The chemical problem at this site was how to cover a strip of greasy helical side chains while accommodating the acids, bases and exposed backbone around it. The target was the mRNA interferase RelE/StbE from Streptosporangiales, possibly a single domain of it, and the binder was an 84-residue helical miniprotein. All structures here were computed, and the binding changes came from a model's judgement of those interfaces rather than from measurement.

Target sequence: MSFHLEWERLARQAYDQIPPDKRLPVADAVIKLMIEGIPDAAEPGEDGRWSIRAGEYILVFVEHELDIYLIAIEAA

Starting binder: ETRRELIRELIRAIREIKRAARSPGETPRELRKKYRELGRRVLALIDALRAALESEEDREELARLFTYLARALNRLRRRIRAAR

This is the structural model for those sequences.
Amino acid sequence: MSFHLEWERLARQAYDQIPPDKRLPVADAVIKLMIEGIPDAAEPGEDGRWSIRAGEYILVFVEHELDIYLIAIEAA
Amino acid sequence: ETRRELIRELIRAIREIKRAARSPGETPRELRKKYRELGRRVLALIDALRAALESEEDREELARLFTYLARALNRLRRRIRAAR
Repeated sequence: MSFHLEWERLARQAYDQIPPDKRLPVADAVIKLMIEGIPDAAEPGEDGRWSIRAGEYILVFVEHELDIYLIAIEAA
Repeated sequence: ETRRELIRELIRAIREIKRAARSPGETPRELRKKYRELGRRVLALIDALRAALESEEDREELARLFTYLARALNRLRRRIRAAR
């Protein structure tokens, strides 16, 4: 199974604001989403949203037809 | 030794993914197989690298490589969708 991942504007802006030395867990989680899809540990939220912890951050995303839309990156 | 070798292997995998994304004449089935095989290899390398990292500079370098990796994977995935 493979997933195309799109960065919503706010999520991309948030990623770019992460200090470079703290980006690795977020980048790692993104790669794993693209290759393995939504992990069992993902927490469901409102409106079809999912969240996962990635280091000091929470990734918020939705899935539609094998596309993942990363909509927010929040401080954990 | 081990950390630098794993980084070289990851760069090599990224190049293979980029090559697969532009290779002519491949069927969607063949491309999906390559995606799975290369994806499995990349995940194993990432796990090994995570255990081998010792410095902030190493983490920053790897994060940059993950960005290139994500772009390569999206390109190959897009190719698979177009080949249907």

The binder's third helix lay along the target's L24, A27, I31 and M34, with its second helix alongside. Each step changed the best design so far and was compared with it.

For the E56R variant, predicted binding improved greatly. The glutamate, early in the third helix, had sat against the target's D21, acid beside acid. Arginine kept the contact and formed a salt bridge, so the gain probably came from turning repulsion into attraction. The replacement was kept.

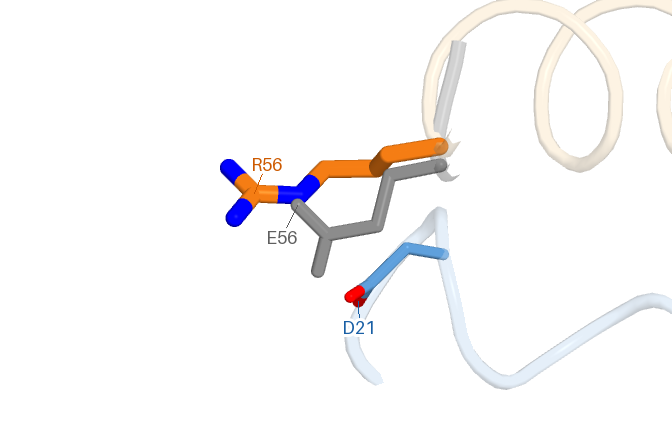
E56R beside the target's D21, with the old side chain gray, the new one orange and target residues blue. Throughout, dashed lines are the polar contacts of just the one model drawn; only those that persist from model to model count as bonds in the text.

The next replacement was F66W, and the predicted outcome was a steep decline. Midway along the third helix, phenylalanine had rested on the target's L24, A27, D28 and I31. Tryptophan gave no reliable docked structure, perhaps because its larger ring did not fit there. F66 stayed.

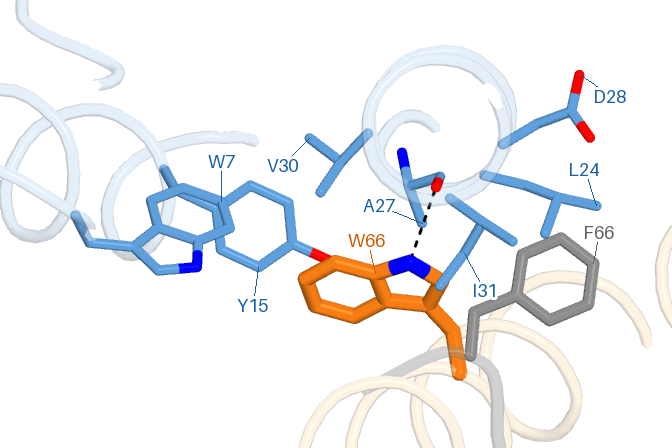
F66W with the target's L24, A27, D28 and I31 among the residues shown.

The binder bearing L69Q was predicted to fall far short of the best design so far. Leucine, one turn further along, had touched the target's I31. With glutamine the model could not place the binder confidently, which suggested that a polar amide was unwelcome on this greasy surface. L69 stayed.

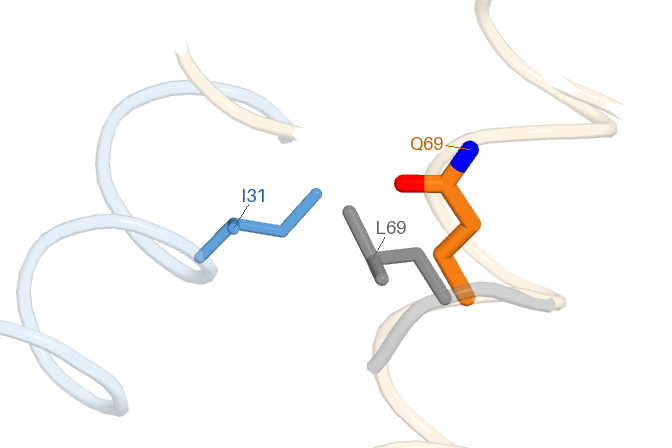
L69Q near the target's I31.

L62F probably impaired binding severely. This third-helix leucine had leaned on the target's L24, and phenylalanine left the binding arrangement uncertain. Both side chains are hydrophobic, so shape may have mattered, though no contacts were available to show how. It was discarded.

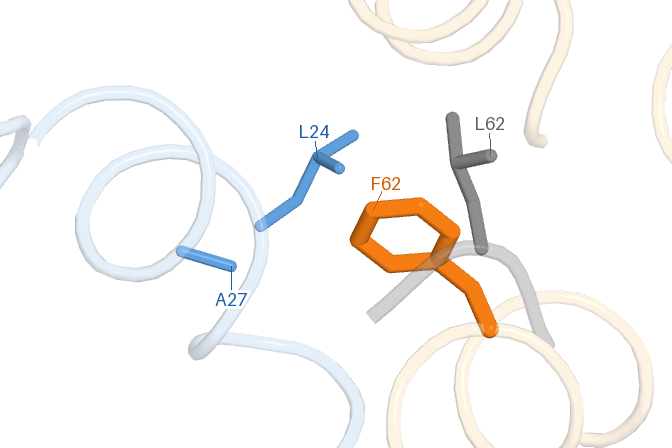
L62F near the target's L24 and A27.

R77Q improved predicted binding and was kept. Near the end of the third helix, arginine had lain across the target's S2, F3 and H4, hydrogen-bonding to S2 and its backbone. Glutamine retained one S2 bond and touched S2 and H4. Having fewer contacts did not explain the gain, though a shorter, neutral side chain may be easier to accommodate there.

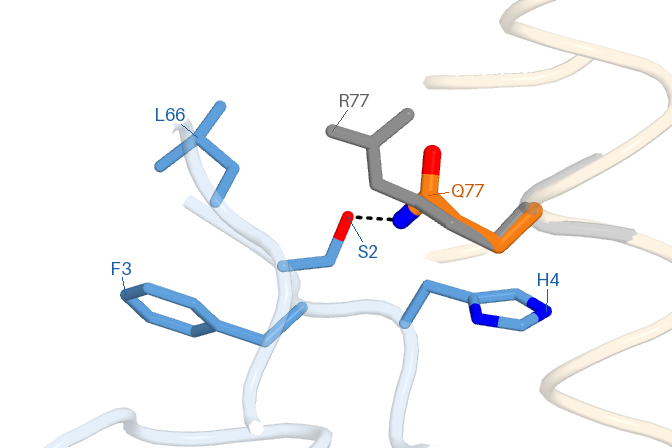
R77Q with the target's S2, F3, H4 and L66.

The mutant carrying R56E and R78H was expected to bind less avidly than the best design so far. Glutamate again faced the target's D21 in place of the salt bridge, while histidine touched the target's H4 without arginine's hydrogen bond. Nearby hydrogen bonds also rearranged. The first step made the restored repulsion a likely cause, but R78H was not tested alone. Both were dropped.

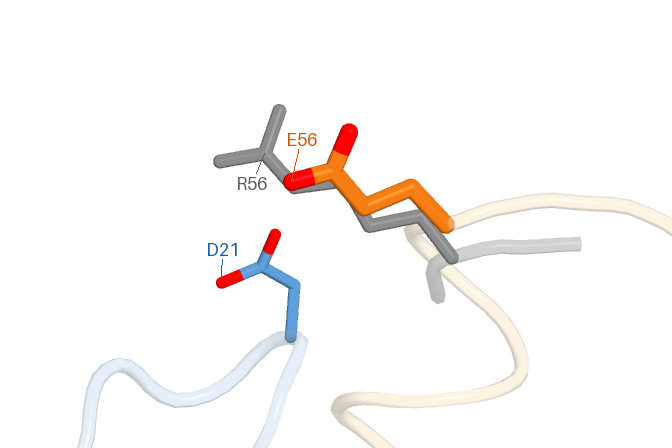
R56E beside the target's D21.

For the variant with R50I and A70I, binding probably improved. In the second helix, R50 had paired with the target's D28 but also stood near its positive K32; isoleucine simply rested against D28. The binder's D47 now bridged to K32, although it lay near D28 too. In the third helix, A70 had reached only the target's M34, whereas isoleucine also met A27, V30 and I31. Fuller nonpolar packing and rearranged charges could each have helped, and both replacements were kept.

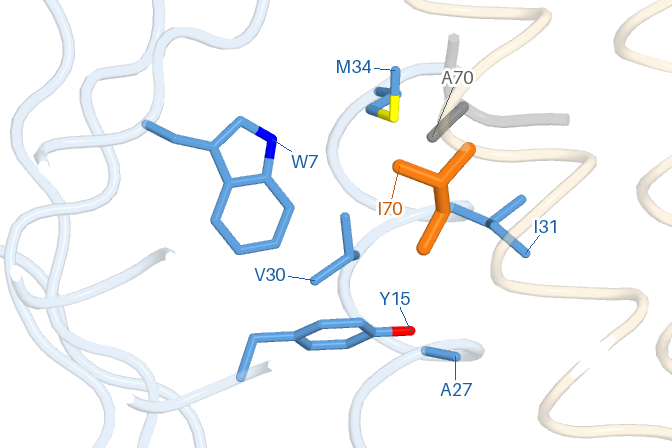
A70I with the target's A27, V30, I31 and M34 among the residues shown.

L53V and L73F were then made together, with no appreciable change in predicted binding. Loop position 53 only grazed the target's L24 with either residue. In the third helix, phenylalanine covered the target's M34 and I35 much as leucine had, so the ring seemed to add little. Neither was adopted.

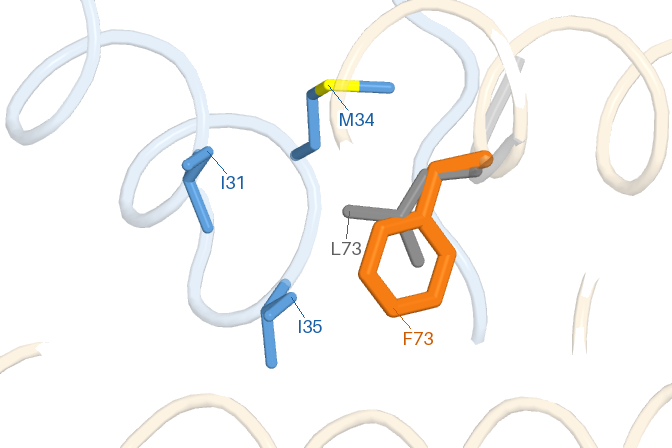
L73F with the target's I31, M34 and I35.

The binder bearing I50V and F66Q underperformed the best design so far in the predictions. Valine lost contact with the target's D28, and glutamine held A27 and I31 but gave up L24 and D28. The salt bridge from the binder's D47 also vanished. Thinner nonpolar coverage plausibly hurt, though the blame could not be divided. Both were rejected.

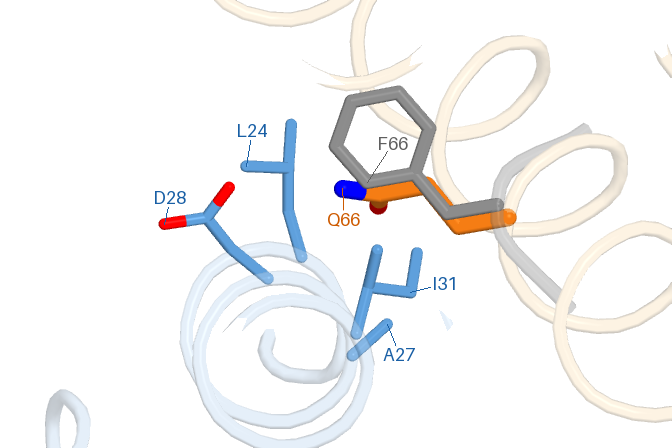
F66Q with the target's L24, A27, D28 and I31.

R29E probably made no difference to binding. Neither residue at this second-helix position touched the target consistently, so the reversed charge apparently had no partner to act on. R29 stayed.

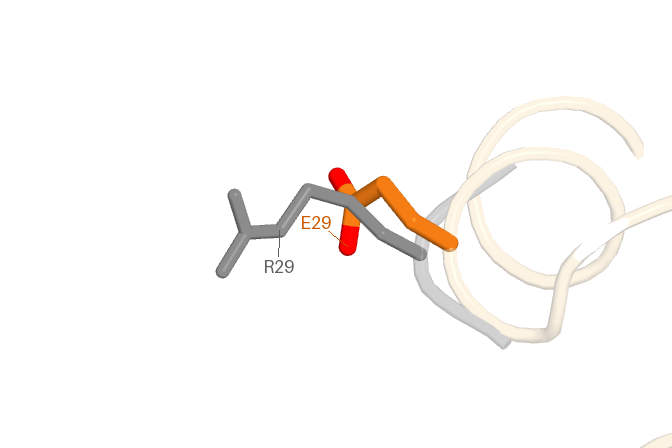
R29E, with no target residue close enough to draw.

R8Q had essentially no effect on predicted binding. This first-helix position made no lasting target contact, whether charged or neutral, and the replacement was not kept.

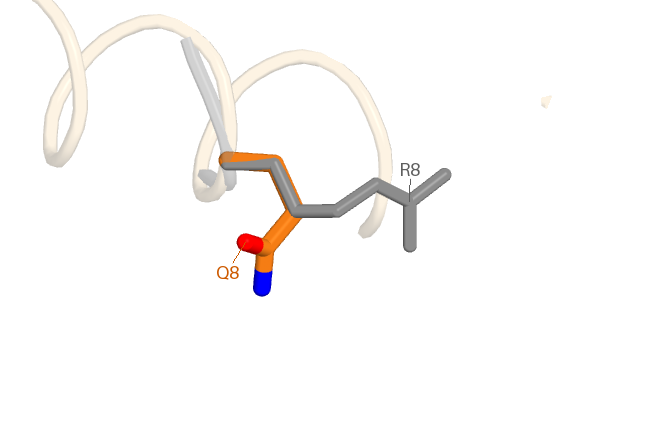
R8Q, with no target residue near enough to appear.

The L62M mutant was expected to bind about as well as the best design so far. Methionine met the target's L24 just as leucine had, and its flexible chain may have adapted where phenylalanine's rigid ring could not. L62 stayed.

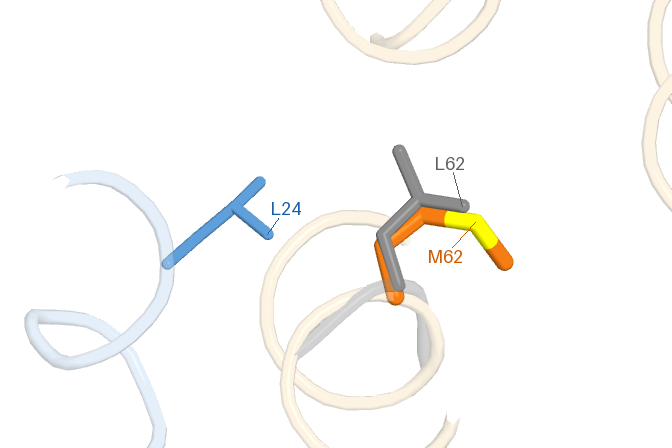
L62M against the target's L24.

For the variant with E1P and R71D, predicted binding improved, and both were kept. Position 1, at the binder's tip, had no steady target contact before or after. R71 in the third helix had none either, but aspartate formed a salt bridge with the target's R12. The binder's I70 and N74 also gained contacts with the target's W7. The new charge pair was the likelier explanation, although it was not isolated.

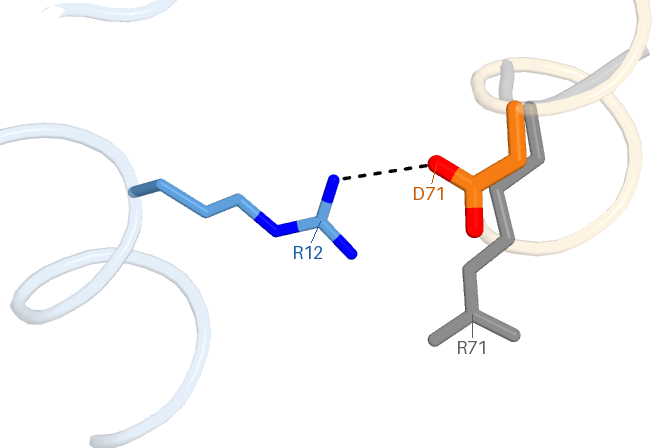
R71D beside the target's R12.

Another replacement in the third helix was N74Y, and the predicted outcome was little change. Asparagine had hydrogen-bonded to the target's W7 and L5 backbone and touched M34. Tyrosine traded these for packing and a hydrogen bond with the target's E6, apparently an even exchange. N74 stayed.

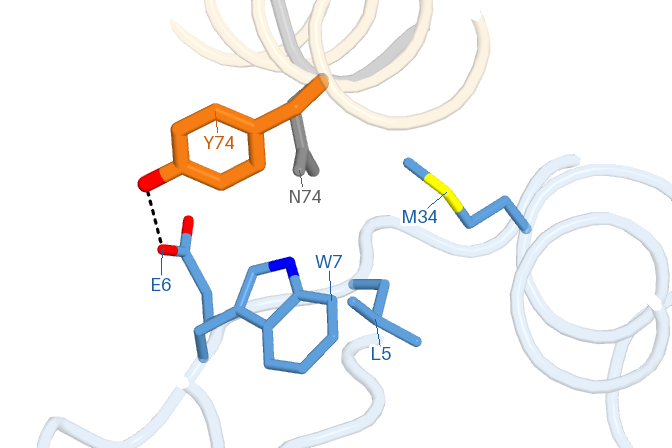
N74Y with the target's L5, E6, W7 and M34.

The binder bearing L62W and L69F was predicted to bind less well than the best design so far. The rings still touched the target's L24 and I31, respectively, but the binder's L53 slipped off L24, its R59 lost a bond to the D21 backbone, and its N74 left M34. Added bulk may have shifted the fit. Yet the decline was milder than with L62F, so size alone was not the explanation. Neither was retained.

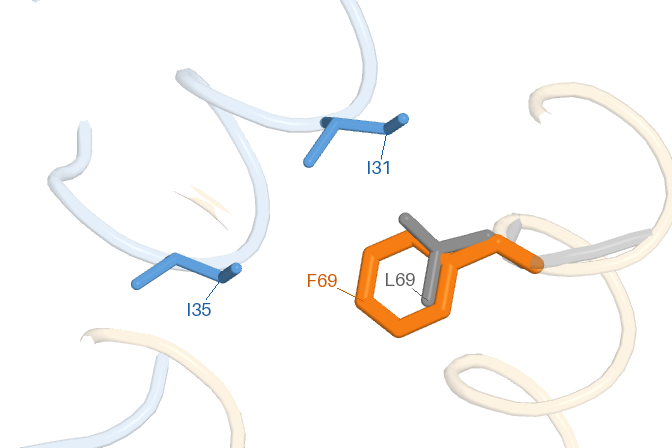
L69F with the target's I31 and I35.

Y35F with N74Q probably left binding unchanged. In the second helix, losing tyrosine's hydroxyl removed a bond to the target's M34 backbone, while the ring gained contact with I35. Glutamine kept the bond to the target's L5 backbone and swapped W7 for E6, which the binder's R78 now bridged to as well. Gains and losses may have cancelled, and the pair was set aside.

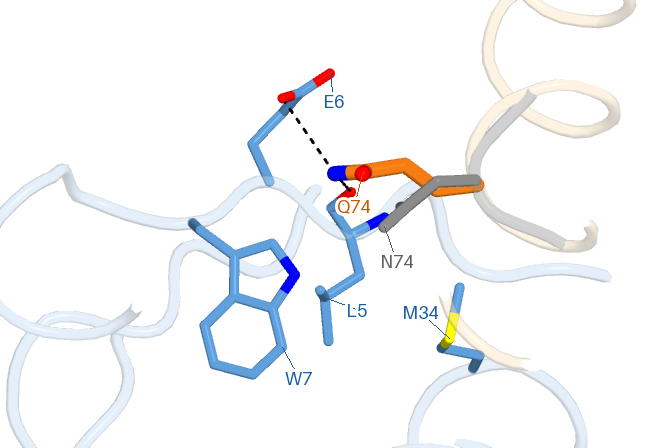
N74Q with the target's L5, E6, W7 and M34.

R59M had no clear effect on predicted binding. This third-helix arginine had bonded to the target's D21 backbone and touched L24, whereas methionine only brushed that region. Either those contacts were worth little or a new bridge from the binder's R78 to the target's E6 compensated. R59 stayed.

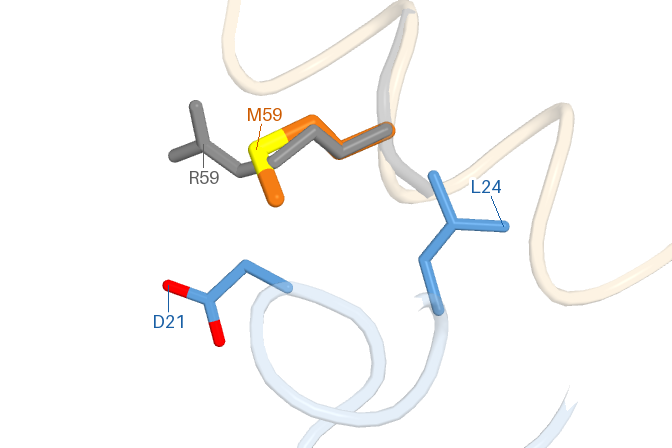
R59M near the target's D21 and L24.

The best design overall carried E1P, R50I, E56R, A70I, R71D and R77Q. It had a confidently modelled interface and was predicted to bind far better than the starting binder.

Final binder: PTRRELIRELIRAIREIKRAARSPGETPRELRKKYRELGRRVLALIDALIAALESREDREELARLFTYLIDALNRLQRRIRAAR

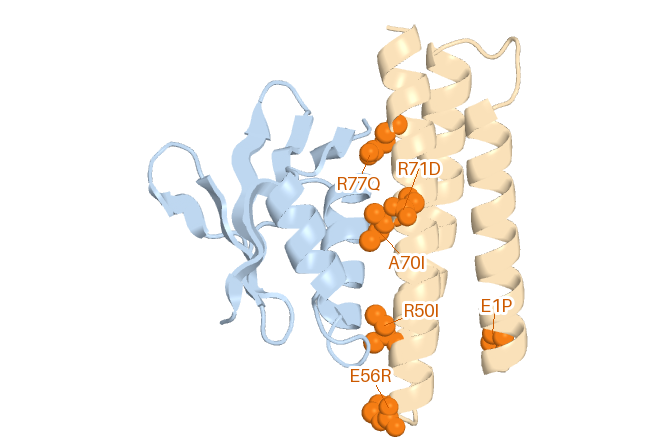
The final complex, with the target pale blue, the binder pale orange and side chains that differ from the start as orange spheres.

The predictions favored a well-fitted nonpolar core over the target's L24, A27, V30, I31, M34 and I35. On the binder, that meant leucine or methionine at 62, phenylalanine at 66, leucine at 69 and 73, and isoleucine at 70, the last supported only together with I50. Designs with rings at 62, tryptophan at 66, or glutamine at 66 or 69 fared worse, while phenylalanine at 73 appeared tolerable.

Around that core, the predictions favored arginine at binder position 56 near the target's D21, although the final model showed contact without the salt bridge. They also favored glutamine at 77, which ended up bonding to exposed target backbone, and probably aspartate at 71 opposite the target's R12. Binder position 74 accepted several hydrogen-bonding side chains, and positions 8, 29 and 59 seemed permissive. The clearest things to avoid were an acid at 56 and changes to the shape or polarity of the core around 62, 66 and 69.